# Fitting a minibinder to the helices of EspC

The site on EspC, an excreted virulence factor from Streptomyces, poses a problem of mixed chemistry. Its largely helical surface sets greasy side chains among charged and polar ones, so a binder has to cover the former without stranding the latter away from water or a bonding partner.

Target sequence: MPEQFSAAQEALHKFARSADQRAEKVRSIRSSLASHSVHREAFGKLPESEEISKDYEERQEDTLETLEDIATLQEKISEGVTTTAQSYQDSDDETVRALNSVHHGGGNR

Starting binder: SDDELIARLRDEMVRLWRAGDEPGARRSAREFMRAAVREAGGLDSPEDRRLAEALIRVFEANFARLMRQ

Predicted structure:
């Protein structure tokens, strides 16, 4: 019956949507950090050197880039789960469980 | 407000870093990032808790690299 495949597909798609929502939340966090950044000019009036302010800006930029990479990873997880759901649809029902247990990307439980 | 808290934590993080207080700066970096996560709508759900902790540690680690120069 297609009901068991439909339930499995629905669960996989729900997981994929959750990963996409996490990607969106991570990008919102990235925006929050960017809006509270310490700009280079604030360091220029302090006893610390220009080198220190440039180093801080580099770490800030690295953090923002890392957050974008993490958001992209969540999207890749979503794509992988969607691909698994499509494989589930394309396969006969008897072989799908073995295939699913082999191709879990998030490790074993 | 969350905006005032986040700005205060950012400024404290920078102050502690310039003073050479690495344990204090790392702690403030974690609190700054935690506040930013909360402002963005949170990764506080049970499902997202590990991701939120990982993001806080990523920020702390990047900031700690600055302090080791």
């Amino acid at each position: 019956m297609p009901e068991q495949f439909s339930a499995a597909q629905e669960a996989l798609h729900k997981f994929a949507r959750s990963a996409d929502q996490r990607a969106e939340k991570v990008r919102s966090i990235r925006s929050s950090l960017a809006s509270h950044s310490v700009h280079r000019e604030a360091f220029g009036k302090l006893p610390e050197s220009e080198e220190i302010s440039k180093d801080y800006e580099e770490r800030q930029e690295d953090t923002l880039e890392t957050l974008e990479d993490i958001a992209t990873l969540q999207e890749k997880i979503s794509e992988g789960v969607t691909t698994t759901a499509q494989s589930y649809q394309d396969s006969d029902d008897e072989t799908v469980r073995a295939l699913n247990s082999v191709h879990h990307g998030g490790g074993n439980r | 407000s969350d905006d005032e808290l986040i700005a205060r934590l950012r400024d404290e993080m920078v102050r502690l870093w310039r003073a050479g207080d690495e344990p204090g700066a790392r702690r403030s970096a974690r609190e700054f990032m935690r506040a930013a996560v909360r402002e963005a709508g949170g990764l506080d759900s049970p499902e997202d808790r590990r991701l939120a902790e990982a993001l806080i540690r990523v920020f702390e680690a990047n900031f700690a690299r600055l302090m080791r120069q």

The binder is a three-helix miniprotein of 69 residues. In each round, a script changes the incumbent, the best design so far, and the variant is compared with it. Every structure here is computed, and every verdict on binding comes from a predicted rating of the interface rather than a measurement.

## Round 1: Leu43 to Phe

Phenylalanine in place of the binder's Leu43 is, by prediction, a probable wash. From the loop after helix 2, the leucine rests against the target's Lys25 and Ile29, and the ring does the same. Extra bulk finds no new partner, which may be why it earns nothing. The starting design remains the incumbent.

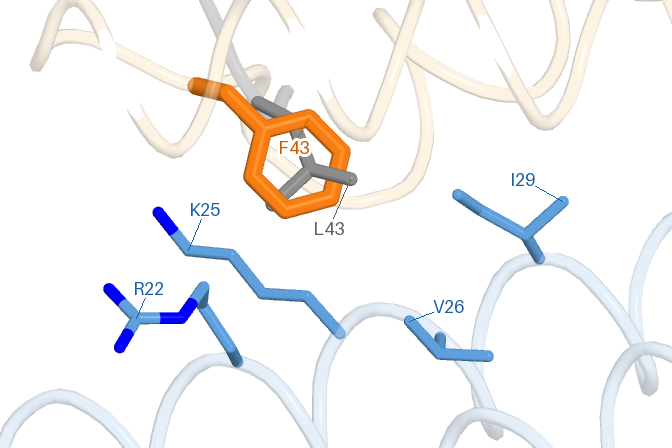
Phenylalanine in place of Leu43 near the target's Arg22, Lys25, Val26 and Ile29, with the old side chain gray, the new one orange and the target's residues blue. Here and below, any dashes link polar atoms that lie close in one sampled model; the text counts only contacts that most of the models share.

## Round 2: Glu39 to Lys, Phe63 to Gln

Lysine in place of Glu39, with glutamine in place of Phe63, is a predicted improvement on the incumbent. In helix 2, Glu39 hydrogen-bonds to the target's Ser32, which the lysine only grazes. In helix 3, Phe63 lies against the target's Tyr56, which the glutamine hardly reaches. The binder's Ala40 also shifts from the target's Ser28 to Lys25. Thinner contacts do not explain a gain, and neither change can be credited alone. Both are carried forward.

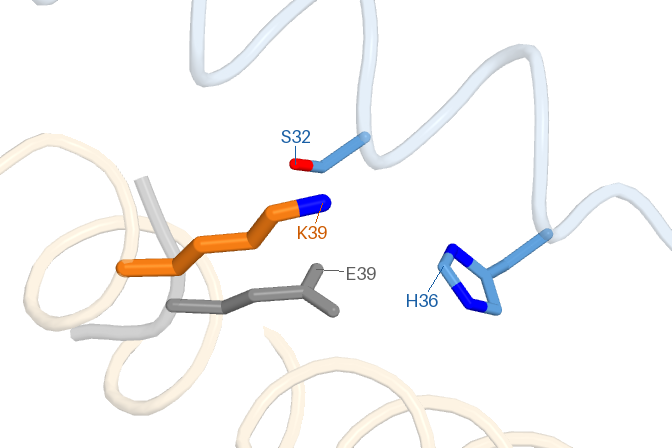
Lysine in place of Glu39, with the target's Ser32 and His36.

## Round 3: Met13 to Ile, Arg18 to Thr

The predicted effect on binding of isoleucine in place of Met13 and threonine in place of Arg18 is negative. Both sit in helix 1. Isoleucine meets the target's Tyr56 more fully than methionine does. Arg18, however, hydrogen-bonds to the backbone of the target's Ala42 and Phe43 and leans on Phe43, and the short threonine gives up those bonds. That loss may outweigh the added packing. Neither change is kept.

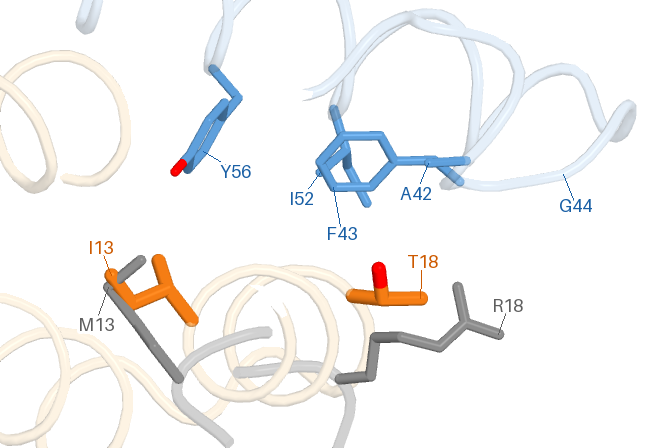
Threonine in place of Arg18 and isoleucine in place of Met13, with the target's Ala42, Phe43, Gly44, Ile52 and Tyr56.

## Round 4: Asp3 to Glu, Gln69 to Glu

Relative to the incumbent, glutamate in place of both Asp3 and Gln69 makes a poorer predicted binder. Early in helix 1, Asp3 nestles against the target's His36 and makes a backbone hydrogen bond to it; glutamate still bonds but loses the packing. At the binder's tail, Glu69 puts a negative charge near the target's Asp55, which the neutral glutamine only brushes. Lost packing or repulsion could be responsible, and the incumbent stays.

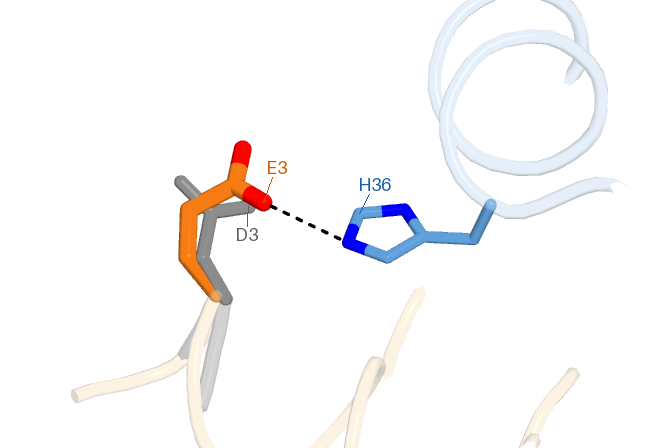
Glutamate in place of Asp3, beside the target's His36.

## Round 5: Gly42 to Gln, Arg65 to Ser

Glutamine in place of Gly42, with serine in place of Arg65, is a probable impairment to modelled binding. The variant cannot be placed reliably, so only the old contacts offer clues. Gly42, in a loop, hydrogen-bonds through its backbone to the target's Lys25, and glycine permits turns that other residues resist. Arg65, in helix 3, lies along the target's Arg59 despite their like charges, so serine may remove useful packing along with any repulsion. Both changes are dropped.

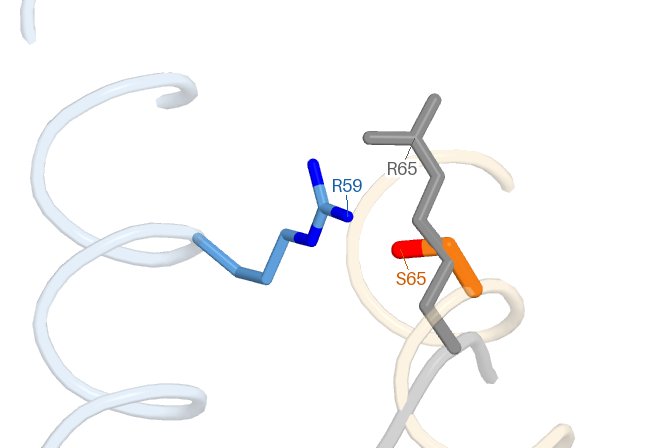
Serine in place of Arg65, with the target's Arg59.

## Round 6: Arg18 to Phe, Gly42 to Trp

Phenylalanine in place of Arg18, with tryptophan in place of Gly42, is a large predicted regression from the incumbent. No trustworthy binding arrangement emerges. A phenyl ring cannot supply arginine's hydrogen bonds to the target's backbone, and tryptophan may distort the loop that meets the target's Lys25. Either could do the damage, and neither is kept.

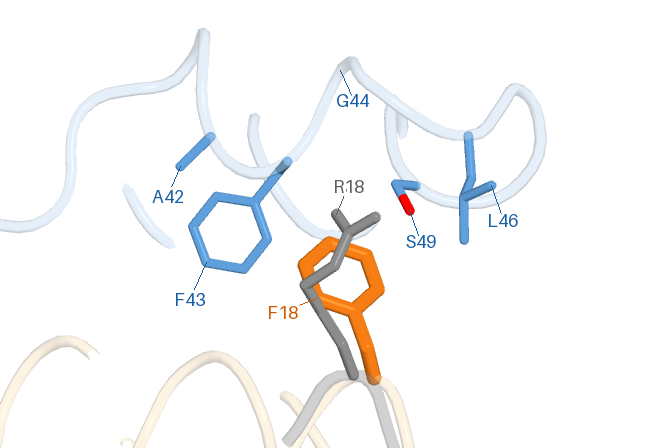
Phenylalanine in place of Arg18, with the target's Ala42, Phe43, Gly44, Leu46 and Ser49.

## Round 7: Ile6 to Val

The computed effect of valine in place of Ile6 is negative. Ile6, in helix 1, presses against the target's His36, whereas the variant's placement is uncertain. Valine is just one carbon smaller, which suggests that the fit here is sensitive to side-chain size. Isoleucine stays.

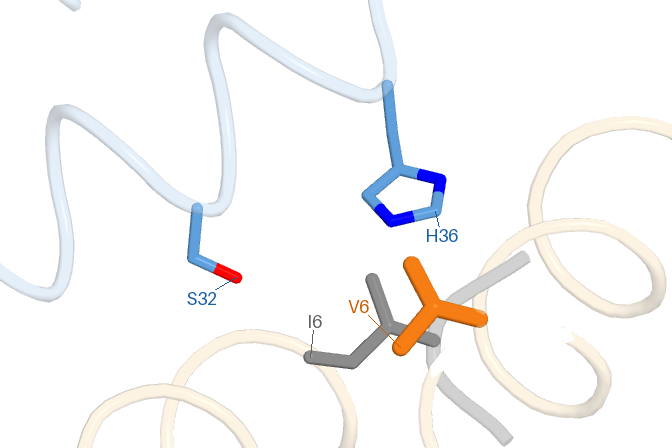
Valine in place of Ile6, near the target's Ser32 and His36.

## Round 8: Ala36 to Arg, Phe59 to Thr

Relative to the incumbent, arginine in place of Ala36 and threonine in place of Phe59 make a far poorer predicted binder. Ala36, in helix 2, lightly touches the target's Ile29, Ser32 and Leu33, and Phe59, in helix 3, contacts that same leucine. The variant has no dependable pose. Plausibly a long, charged residue crowds this greasy patch, or threonine leaves it uncovered. The pair is discarded.

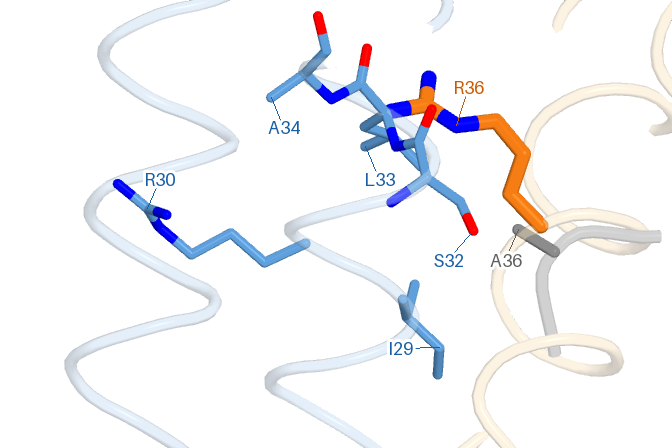
Arginine in place of Ala36, with the variant laid onto the earlier design's pose beside the target's Ile29, Arg30, Ser32, Leu33 and Ala34.

## Round 9: Asp3 to Gly, Leu55 to His

Glycine in place of Asp3, with histidine in place of Leu55, is a probable impairment, and by prediction a large one. The model settles on no convincing complex. Glycine has no side chain to lay against the target's His36. In helix 3, Leu55 meets the target's Leu67, a nonpolar neighbor likely to suit a polar ring less well. The two effects cannot be separated, and the incumbent stands.

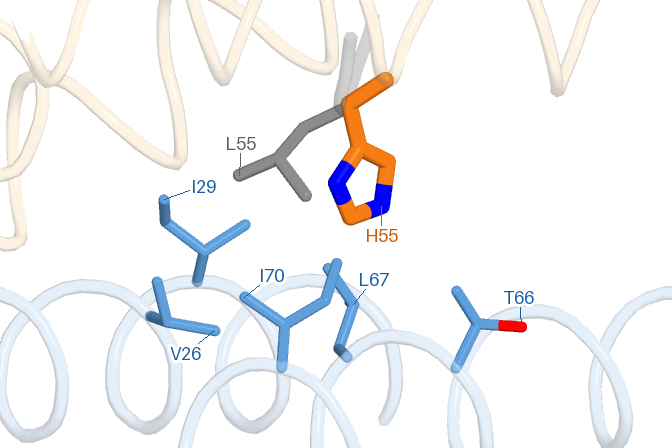
Histidine in place of Leu55, with the variant laid onto the earlier design's pose beside the target's Val26, Ile29, Thr66, Leu67 and Ile70.

## Round 10: Arg18 to Gln, Leu66 to Arg

Glutamine in place of Arg18, with arginine in place of Leu66, is a predicted step back from the incumbent. Glutamine keeps the packing and backbone bond with the target's Phe43 but loses the bond to Ala42. In the binder's tail, Leu66 rests on the target's Asp55 and Tyr56; arginine trades Tyr56 for Arg59 and forms a salt bridge with Glu58. An exposed salt bridge competes with water and may not repay these losses. Neither change is kept.

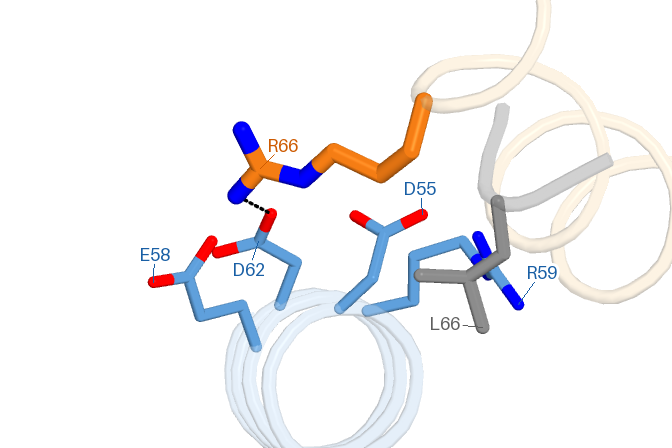
Arginine in place of Leu66, with the old binder laid onto the new pose beside the target's Asp55, Glu58, Arg59 and Asp62.

## Round 11: Ile6 to Val, Lys39 to Glu

The expected effect on binding of valine in place of Ile6 and glutamate in place of Lys39 is negative. Valine does reach the target's His36 here, and the restored glutamate hydrogen-bonds to Ser32 and His36. Meanwhile the binder's Asp3 loses its packing against His36, and Phe59 leaves the target's Leu33. Since valine alone is already unfavorable, this round says little about position 39. The incumbent is unchanged.

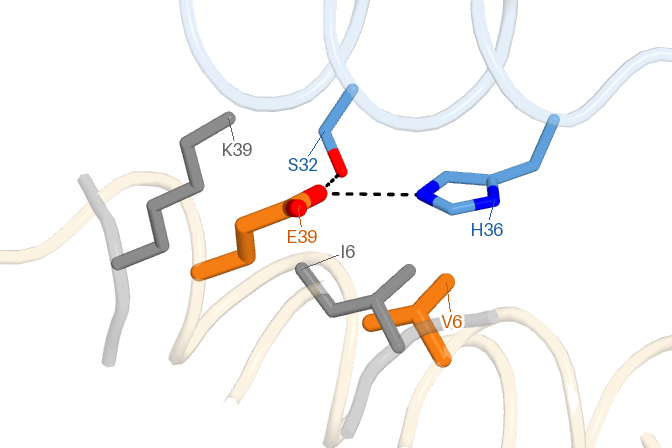
Glutamate in place of Lys39 and valine in place of Ile6, with the target's Ser32 and His36.

## Round 12: Met33 to Phe, Leu43 to Phe

Relative to the incumbent, phenylalanine in place of both Met33 and Leu43 makes a better predicted binder. In the incumbent, Met33 of helix 2 contacts the target's Leu33, and Leu43 contacts Lys25. Each ring keeps that partner and adds the target's Ile29, suggesting fuller burial of this hydrophobic side chain. The change at 43 is neutral alone in round 1, which hints at position 33, but the background differs and the two may cooperate. Both are carried forward.

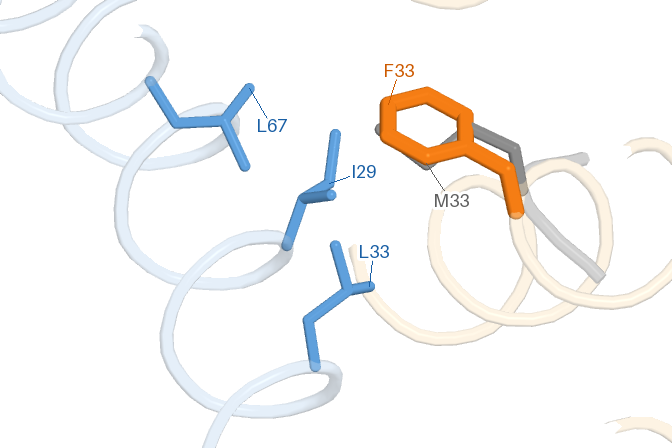
Phenylalanine in place of Met33, with the target's Ile29, Leu33 and Leu67.

## Round 13: Leu51 to Phe

Phenylalanine in place of Leu51 is a probable improvement, and the predicted gain is large. From helix 3, leucine reaches only the target's Arg22, while the ring also meets Val26, Ile70 and Gln74. It appears to fill space between target helices that leucine leaves open. Nearby, the binder's Ala40 gains the target's Ile29, Leu55 gains Val26, and Asp48 forms a salt bridge with Lys25. This variant becomes the incumbent.

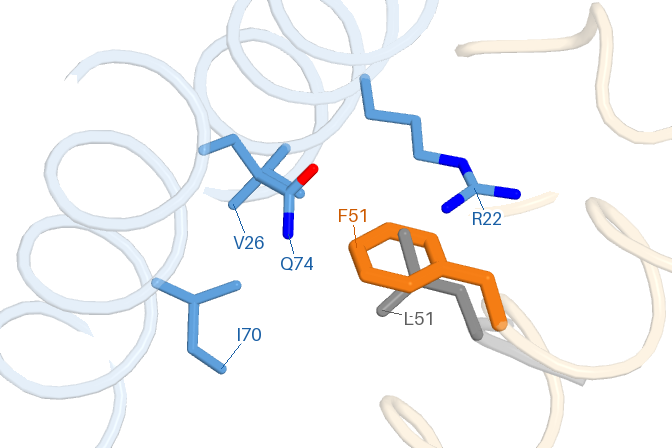
Phenylalanine in place of Leu51, among the target's Arg22, Val26, Ile70 and Gln74.

## Round 14: Ala52 to Val

Valine in place of Ala52 is a predicted regression from the incumbent. Neither residue makes steady contact with the target, so the effect is presumably indirect: branched valine suits a helix less well and may nudge helix 3. Some packing is gained elsewhere, but the binder's Asp48 loses its bridge to the target's Lys25, and Met67 leaves the target's Glu51 and Ile52. Alanine stays.

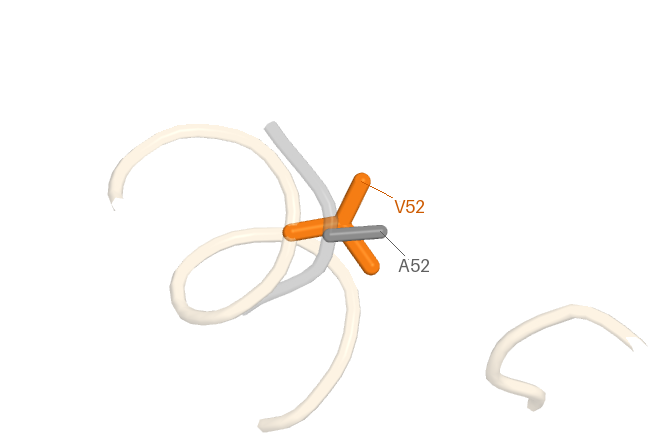
Valine in place of Ala52, with no target residue close enough to be drawn.

## Round 15: Gly41 to Pro, Gln69 to Ile

The modelled effect of proline in place of Gly41 and isoleucine in place of Gln69 is strongly negative. Gly41 merely skims the target's Lys25, and Gln69 has no steady partner, so direct contacts explain little. The variant cannot be docked with confidence. Proline may lock the loop after helix 2 into an unsuitable shape, though the isoleucine could contribute too. Both are dropped.

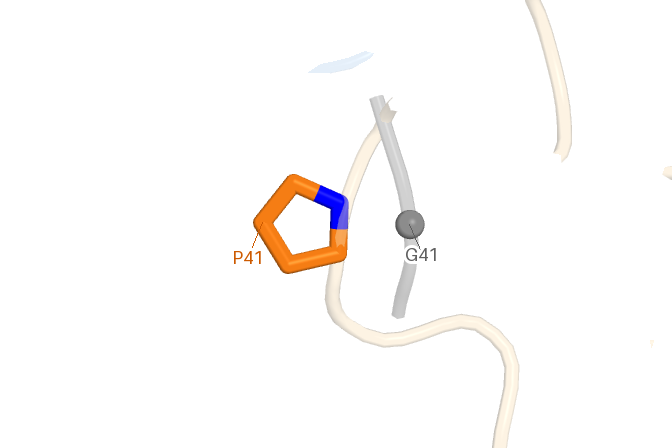
Proline in place of Gly41, with no target residue near enough to be drawn.

## Round 16: Phe32 to Leu

Relative to the incumbent, leucine in place of Phe32 makes a poorer predicted binder. The ring, in helix 2, spans the target's Leu33 and His36, whereas leucine keeps only a faint touch on Leu33. The binder's Asp3 also loses its hydrogen bond to His36, and Asp48 its bridge to Lys25, suggesting that the ring helps seat the wider interface. Phenylalanine stays.

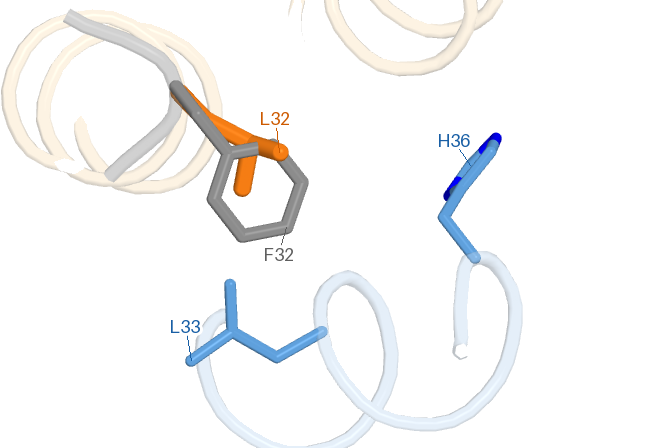
Leucine in place of Phe32, with the target's Leu33 and His36.

## What this target wants

The best design is the one from round 13. It carries Phe33, Lys39, Phe43, Phe51 and Gln63, and is predicted to bind far better than the start, with a confidently modelled interface.

Final binder: SDDELIARLRDEMVRLWRAGDEPGARRSAREFFRAAVRKAGGFDSPEDRRFAEALIRVFEANQARLMRQ

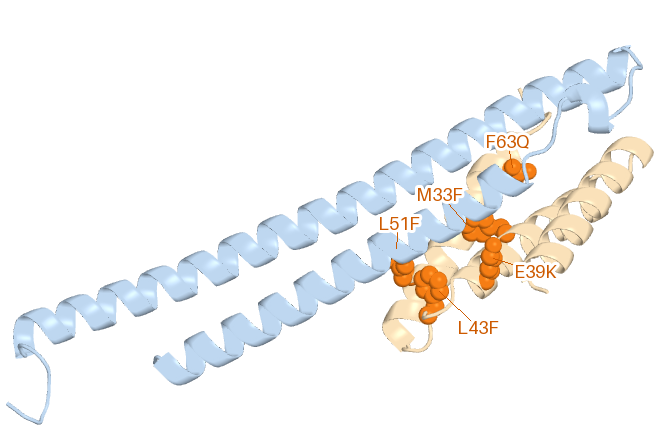
The final complex, with the target pale blue, the binder pale orange and the side chains that differ from the start as orange spheres.

The predictions favor broad hydrophobic cover of the target's Val26, Ile29, Leu33 and Ile70. The clearest evidence is for phenylalanine at binder positions 51 and 32, and for isoleucine over valine at 6, against the target's His36. Rings at 33 and 43 are favored as a pair, with nonpolar Leu55 and Phe59 retained alongside.

Around that cover, the favored design keeps Arg18 bonded to the backbone of the target's Ala42 and Phe43, Asp3 at His36, Asp48 bridging to Arg22 and Lys25, and Leu66 against Tyr56. Support for these comes from paired changes or modelled contacts, so it is less direct, and the benefit of Lys39 with Gln63 remains unexplained.

The predictions argue against valine at binder position 52 and, more tentatively, against replacing the glycines at 41 and 42, putting polar or charged residues at 36, 55 or 59, or bringing an acid near the target's Asp55. Above all, they favor added bulk where it reaches new hydrophobic surface on the target.